Tuning a minibinder against a CBS domain protein

The starting design is a 92-residue minibinder that lays its first helix and the face of a beta sheet against a mostly helical patch of its target, a CBS domain-containing protein from unclassified Rhodospirillales. All structures here are computed, and each change in binding is a model's assessment of the interface, not a measurement.

Target sequence: MAQSQQTIRSVMKSRTAPLATCGAGDTVQTAIELLDRHKVGALPVTDGDGRLVGIISQRDVIRGLAEKQAAVLANPVGSLMTRDVATCTPETEFEAVALLMDARHIRHLPVVEAGRVIDMVSLRDVVAHRMAEAEIEADVLREVARASGGVSAV

Starting binder: MKLKIVNMTDEEFLDKIDENDDVYLYNAPDPETGLLFILLIAGVPYFLFRKEDGSFQIAVLEGSDLPPGEEATEEQLEEWKEAAKEFIEENQ

In silico complex, binder last:
Amino acid sequence: MAQSQQTIRSVMKSRTAPLATCGAGDTVQTAIELLDRHKVGALPVTDGDGRLVGIISQRDVIRGLAEKQAAVLANPVGSLMTRDVATCTPETEFEAVALLMDARHIRHLPVVEAGRVIDMVSLRDVVAHRMAEAEIEADVLREVARASGGVSAV
Amino acid sequence: MKLKIVNMTDEEFLDKIDENDDVYLYNAPDPETGLLFILLIAGVPYFLFRKEDGSFQIAVLEGSDLPPGEEATEEQLEEWKEAAKEFIEENQ
């Protein structure tokens, strides 16, 4: 059985620089540059106080380019971003995040603490974490079996 | 309906998530089979199993591709879970 009682705090990125975000008034071109520079699939869109007002993703950008071609690059992020955004906290259980991503079919989940966006969890992060948990559990079971002189002594 | 082993590294599998818009995660843990979850990537269902030795087995369901953007129905998910059970019974 997977060990999924961990909280999001245990998988949050250790950062030497602030989380990459953008404002609703930034251009789509600026958002593209940030997505590429930071190697992320989405950016939280925040107001002047760091509160979440939306999310802009590679998918949103591709959709905008498909509809408006290069003209979309000069548009404000706010014209393209997704506004109905689910969030979590550092204390949210990891399994609850995975279930939320399933139920809402979302790829990115902002992490909010004290009213401010402090991180972003991606579907890739969730899958990678589940794979890592399964590897740790298997290693422990093999070590226990080896120490007990059990069936693994074959 | 039959699962087929896929020769793909963990990193290649994770990259598919980033490379595709059309990804749906179905939480379907089954301790008896070792199934962890199913990912529908661009209409193709991928299954991640944890084997008894702790390694991962990635398998794909042949012939069940969905049109891009379509989710699995509850009936399809049950069929996929049965296919996963049969796959494990055959491949031990």
């Amino acid at each position: 059985m997977a060990q999924s009682q961990q909280t999001i705090r245990s998988v949050m990125k250790s950062r030497t620089a602030p989380l990459a975000t953008c404002g609703a008034g930034d251009t789509v071109q600026t958002a593209i540059e940030l997505l590429d520079r930071h190697k992320v699939g989405a950016l939280p869109v925040t107001d002047g106080d760091g509160r979440l007002v939306g999310i802009i993703s590679q998918r949103d950008v591709i959709r905008g380019l498909a509809e408006k071609q290069a003209a979309v690059l000069a548009n404000p992020v706010g014209s393209l971003m997704t506004r109905d955004v689910a969030t979590c906290t550092p204390e949210t259980e990891f399994e609850a995040v995975a279930l939320l991503m399933d139920a809402r079919h979302i790829r990115h989940l902002p992490v909010v603490e004290a009213g401010r966006v402090i991180d972003m969890v991606s579907l890739r992060d969730v899958v990678a974490h589940r794979m890592a948990e399964a590897e740790i559990e298997a290693d422990v079971l093999r070590e226990v079996a080896r120490a007990s002189g059990g069936v693994s002594a074959v | 309906m039959k699962l087929k082993i896929v020769n793909m590294t963990d990193e290649e599998f994770l990259d598919k998530i980033d490379e595709n818009d059309d990804v749906y995660l179905y939480n379907a843990p089954d301790p008896e089979t070792g199934l962890l979850f199913i990912l529908l990537i661009a209409g193709v269902p991928y299954f991640l199993f944890r084997k008894e030795d702790g390694s991962f087995q990635i398998a794909v369901l042949e012939g069940s591709d969905l049109p891009p953007g379509e989710e699995a129905t509850e009936e399809q998910l049950e069929e996929w879970k049965e296919a996963a059970k049969e796959f494990i019974e055959e491949n031990q």

On the binder's helix, E11, D15 and D18 form salt bridges with target R124, while L14 and I17 nestle against the stretch from L123 to M131. The sheet covers target L123, V127, M131 and A134, and loops reach R59, H105, R107 and R142. Each variant is compared with the parent, the best design so far, and mutations always refer to the binder.

The first variant, V23T, is predicted to leave affinity about where it is. Threonine is branched like valine and still rests on target L123, so this first-strand position appears to tolerate a hydroxyl.

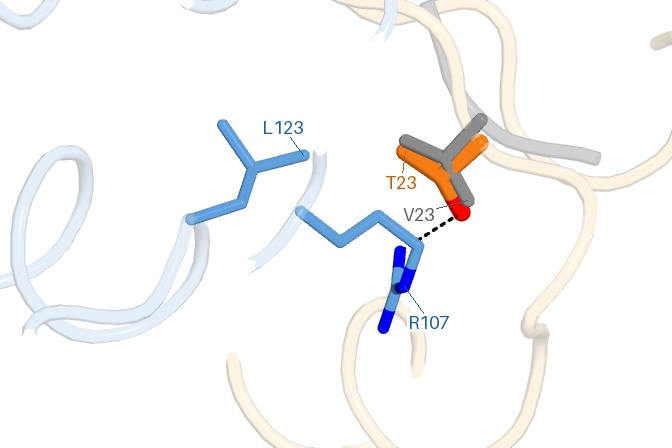
V23T beside target R107 and L123, with the old side chain in gray, the new one in orange and target residues in blue. The close-ups each come from a single predicted structure, whose polar contacts are dashed; the discussion ignores those that don't recur across predictions.

With I17Y+D53Y, the complex is predicted to form far less readily, and the model finds no reliable placement for the binder. In the parent, I17 fits against target L123, R124 and V127, and the backbone of D53 hydrogen-bonds to R142. Tyrosine may be too bulky at 17, but either mutation could be responsible.

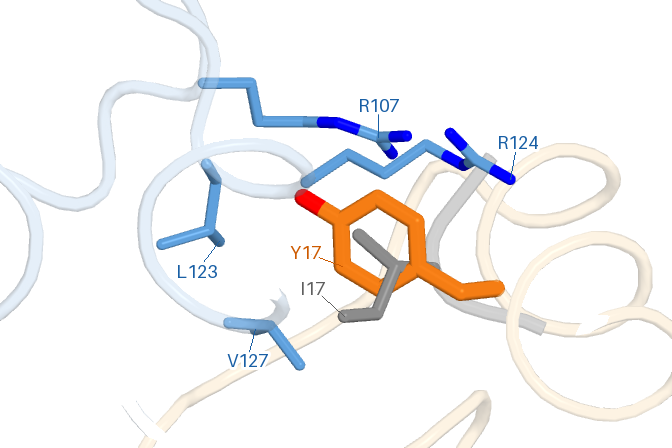
I17Y with target R107, L123, R124 and V127.

Placed in the parent, D15L seems unfavorable to predicted binding. The salt bridge to target R124 disappears, and leucine finds no lasting partner. Binder L14 and I17 also lose backbone hydrogen bonds to the target, suggesting that the aspartate helps seat the helix.

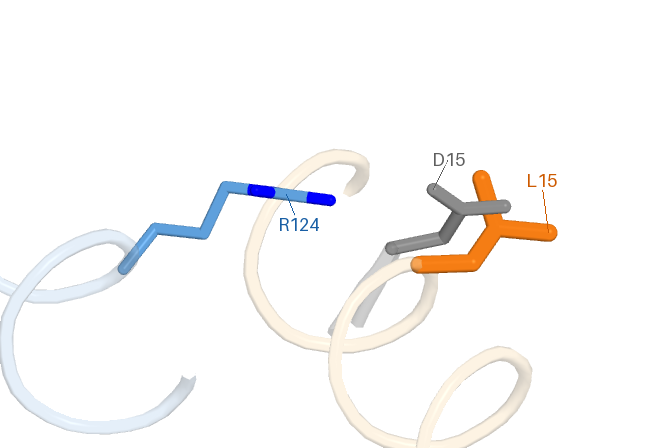
D15L with target R124.

Introducing R50K keeps the predicted affinity roughly unchanged. Lysine preserves this third-strand position's salt bridge to target E137 and gives up the arginine's contact with A134, apparently at little cost.

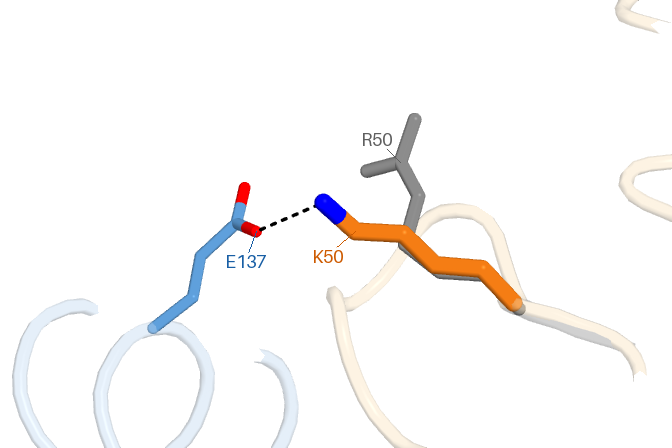
R50K near target E137, with the old binder superimposed on the new pose.

Carrying Y26N, the binder is expected to track the parent closely. Tyrosine and asparagine both only graze target D102, so the ring probably contributes little to the interface.

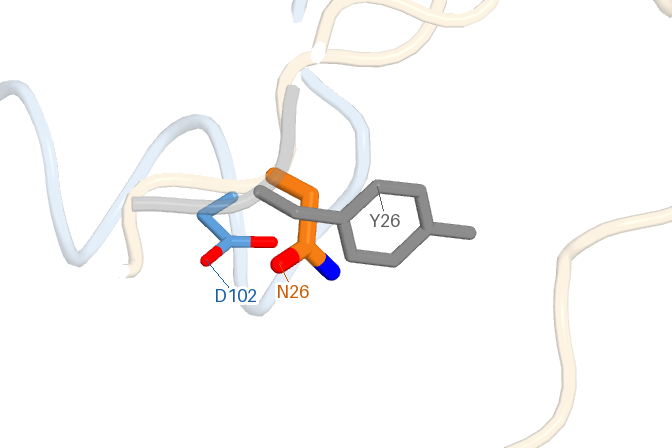
Y26N with target D102.

For Y24R, the prediction is little or no change in affinity. Arginine leans on target H105 as tyrosine does, perhaps because its long stem and flat tip can stand in for a ring.

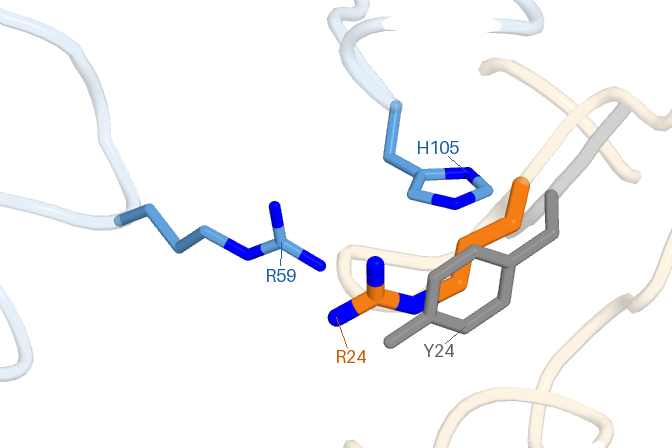
Y24R with target R59 and H105.

With F13W+I17M, the modelled complex forms far less readily and has no trustworthy pose. Both positions lie on the first helix, where the parent's F13 brushes target V127 and M131. A second steep loss involving I17 suggests that its compact, branched shape matters, though the larger tryptophan could also be the cause.

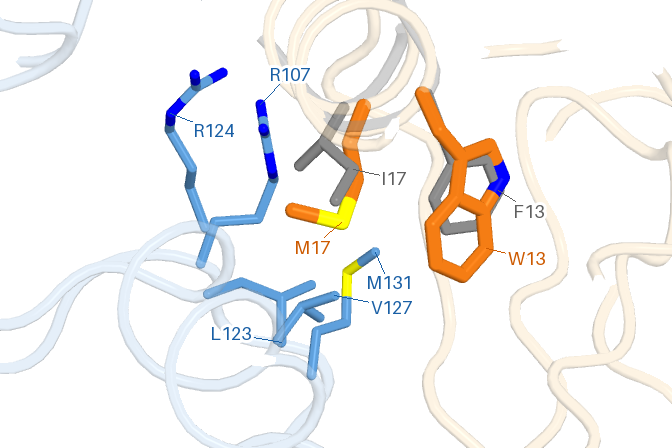
F13W+I17M with target R107, L123, R124, V127 and M131.

In the model, D21V+R50V appears favorable to binding, and this variant becomes the parent. Loop residue D21 rests on target R59 and makes a backbone hydrogen bond to R107, whereas valine only skims those residues and I62. V50 keeps the contact with target A134 but drops the salt bridge to E137. The contacts do not explain the gain, and neither mutation can be credited alone.

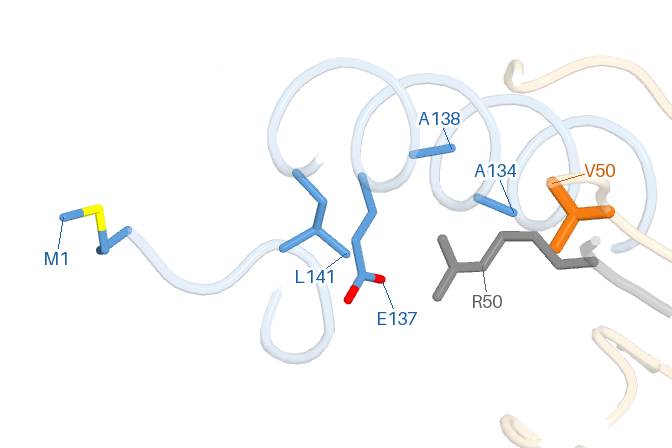
R50V with target A134, E137, A138 and L141.

Introducing L25F+G54N leaves predicted affinity much the same. Phenylalanine extends the leucine's contact with target L123 to A98, M101 and D102, and N54 settles on A138, which glycine only grazes. Meanwhile binder V23 comes off L123, and L36 and V50 come off A134, so the gains and losses may cancel.

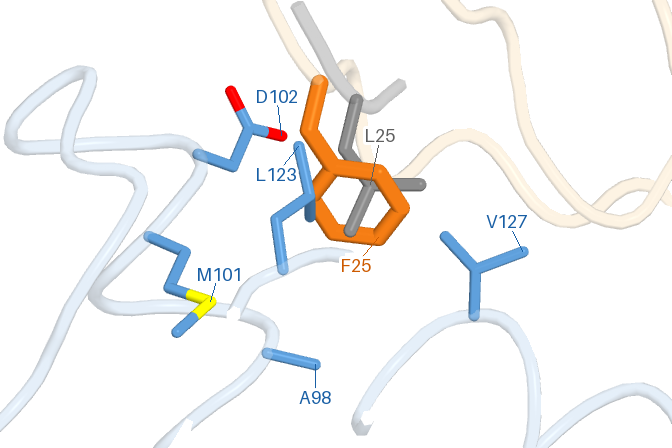
L25F with target A98, M101, D102, L123 and V127.

With F56L included, the binder is expected to perform about as well as the parent. Leucine keeps the fourth strand against target M131 and also reaches E135, although binder L36 and V50 lose touch with A134. An aromatic ring seems unnecessary here.

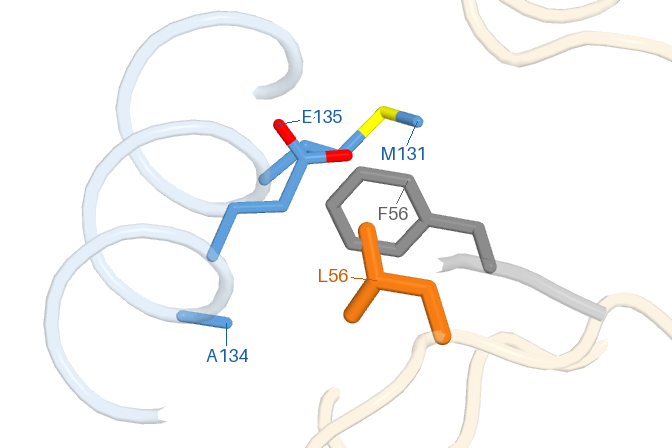
F56L with target M131, A134 and E135.

E71I registers as a predicted affinity gain and is carried forward. The loop glutamate both hydrogen-bonds to target H105 and lies against it. Isoleucine keeps only the packing, and binder F37 gains contact with M131. A nonpolar surface may suit the histidine ring better than a carboxylate, which is costly to strip of water.

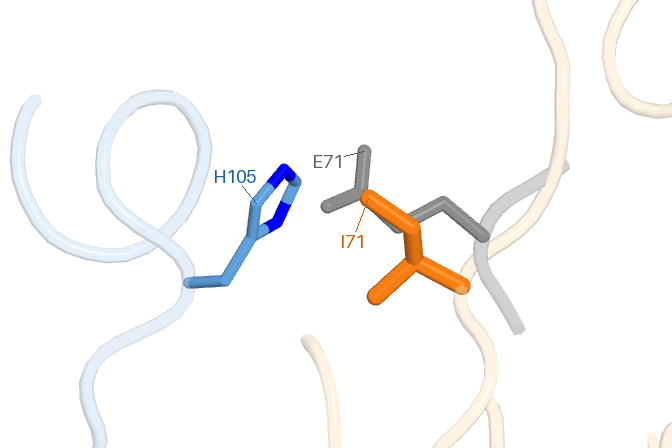
E71I with target H105.

With D22Q+E52L, the complex is predicted to form much less readily. Both mutations remove an acidic loop residue near a target arginine. D22 forms a salt bridge with R59, whereas glutamine merely brushes R107. E52 makes a backbone hydrogen bond to R142, whereas leucine only skims A138 and R142. Losing these polar links plausibly loosens the edges of the interface, though their shares cannot be separated.

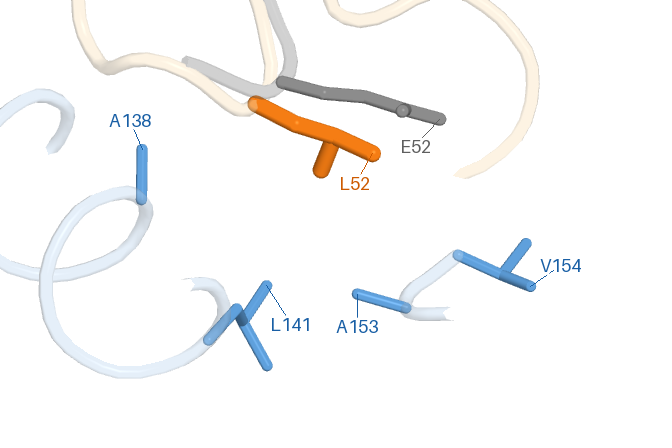
E52L with target A138, L141, A153 and V154.

Placed in the parent, L14E+K51L seems inconsequential for predicted binding. Glutamate gives up the leucine's packing on target V127 and M131 but forms a salt bridge with R124, while binder E11 loses its own. The new pairing may offset the lost nonpolar contact. K51 only grazes target A138, and leucine there has no consistent partner.

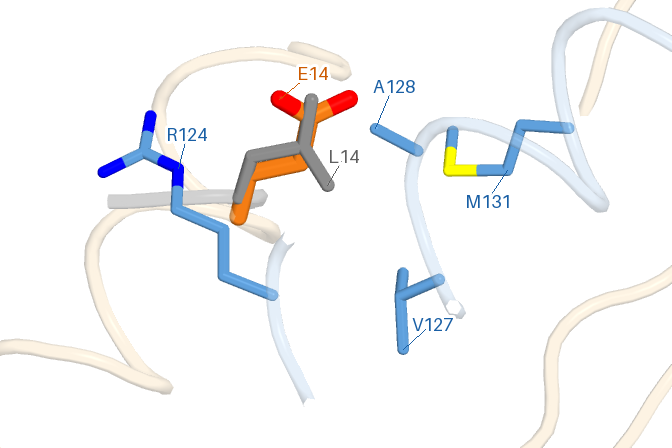
L14E with target R124, V127, A128 and M131.

Introducing F13E lowers the predicted affinity. Phenylalanine lightly touches target V127 and M131, and glutamate retains only a glancing contact with M131. So small a change hardly explains the loss. The charge may sit poorly beside this nonpolar patch, or the ring may support the binder's own fold.

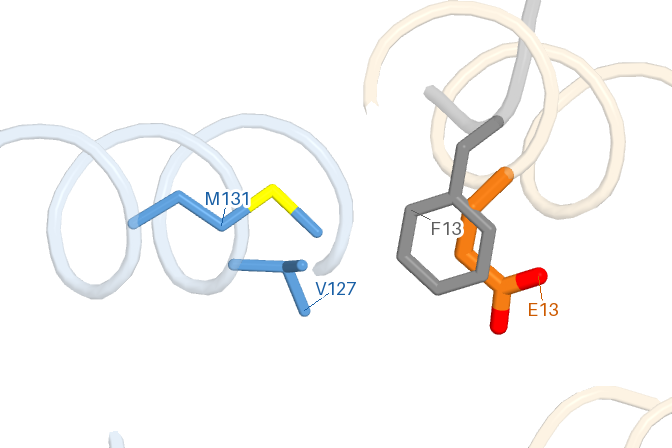
F13E with target V127 and M131.

Carrying F37A+V44L, the binder is expected to stay level with the parent. On the second strand, alanine surrenders the ring's packing on target V127, R130 and M131, keeping just a light touch on R130. Binder L25 and N27 now reach target A98, and L39 reaches L123, which may compensate. Position 44 makes no sustained target contact in either form.

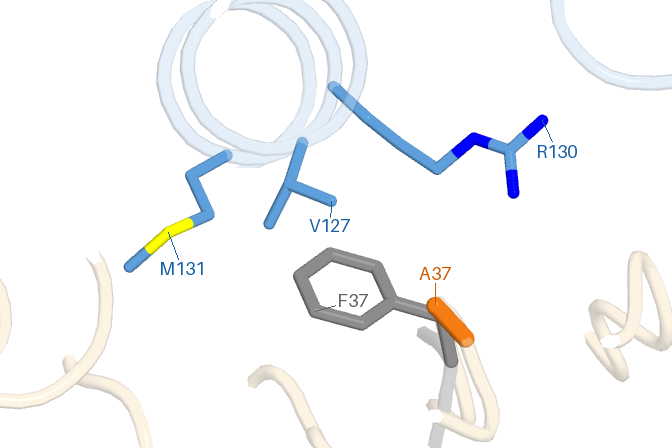
F37A with target V127, R130 and M131.

For F37V+F56M, the prediction is a gain in affinity, making this the new parent. Valine packs on target R130 and lets go of V127 and M131, methionine takes over the ring's contact with M131, and binder L25 gains A98. Smaller or more flexible side chains may let the sheet settle better. However, the earlier variants with A37 or L56 only match their parents, so removing a ring is no guarantee, and the credit belongs to the pair.

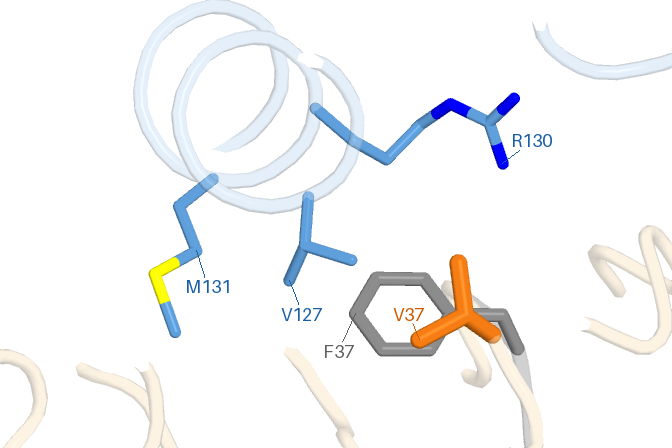
F37V with target V127, R130 and M131.

With L14Y+E52N, the complex is predicted to form less readily. Tyrosine keeps the leucine's packing on target R124, A128 and M131 but loses V127 and the backbone hydrogen bond to R124. Binder F13, D15 and I17 also lose contacts, as though the ring displaces the helix. Asparagine loses the light touch of E52 on target A138 and R142, and may contribute too.

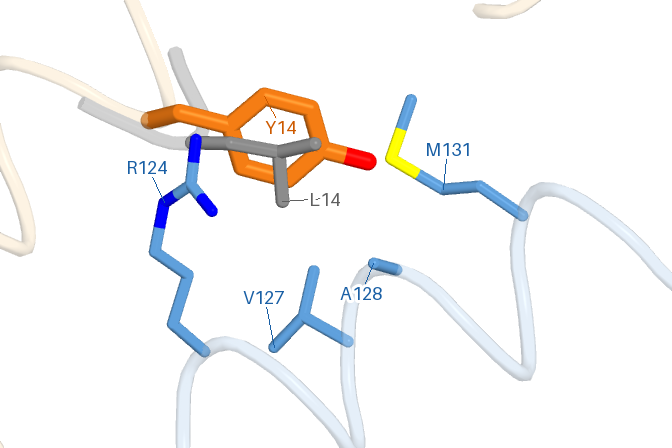
L14Y with target R124, V127, A128 and M131.

Placed in the parent, L48A seems to matter little for predicted binding. Alanine no longer reaches target M131 from the third strand, but binder L36 picks up that residue and may fill in. Binder V37 also loses its packing on R130.

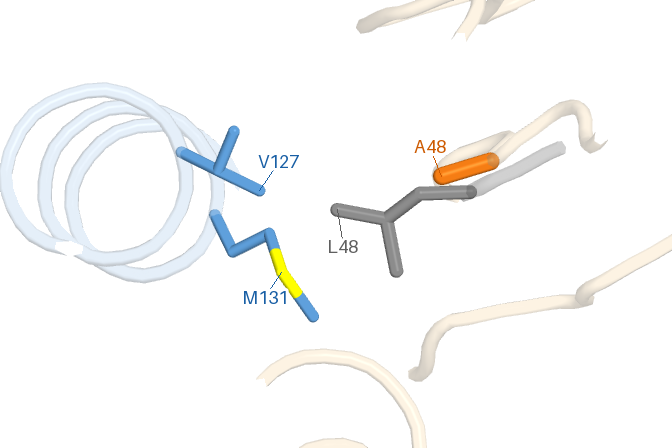
L48A with target V127 and M131.

The best design overall carries D21V+R50V+E71I+F37V+F56M. It is predicted to bind far better than the starting design, with a confidently modelled interface.

Final binder: MKLKIVNMTDEEFLDKIDENVDVYLYNAPDPETGLLVILLIAGVPYFLFVKEDGSMQIAVLEGSDLPPGEIATEEQLEEWKEAAKEFIEENQ

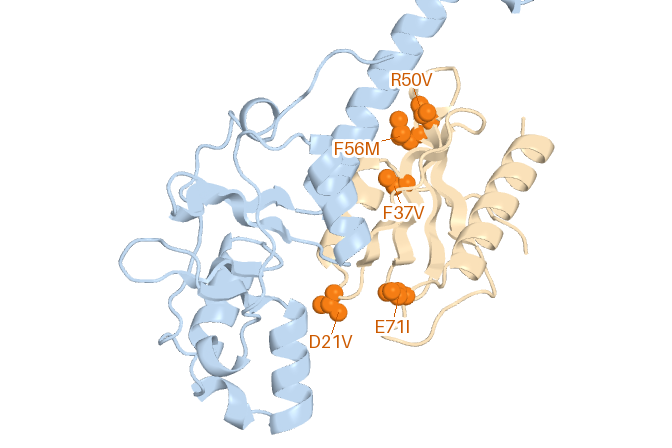
The final complex, with the target in pale blue, the binder in pale orange and side chains that differ from the start as orange spheres.

The predictions favor a binder that covers the target's nonpolar L123, V127 and M131 while offering acidic partners to nearby arginines. The first helix carries much of this, with E11, D15 and D18 around target R124, and F13, L14 and I17 on the nonpolar surface. Among the acids, D15 has the clearest support. In the loops, the model favors keeping D22 opposite target R59 and E52 near R142, though neither is changed alone, and placing isoleucine at 71 against H105.

On the sheet, moderately sized nonpolar side chains suit the modelled interface: valine at 37 on target R130, valine at 50 on A134 and methionine at 56 on M131. These, like loop residue V21, are favored as members of pairs. Positions 23 to 26 and 48 tolerate the substitutions tried, and the salt bridge to target E137 appears dispensable. The predictions argue against removing the charge at 15 or adding one at 13. With less certainty, they also argue against replacing I17 or putting bulkier rings at 13 and 14.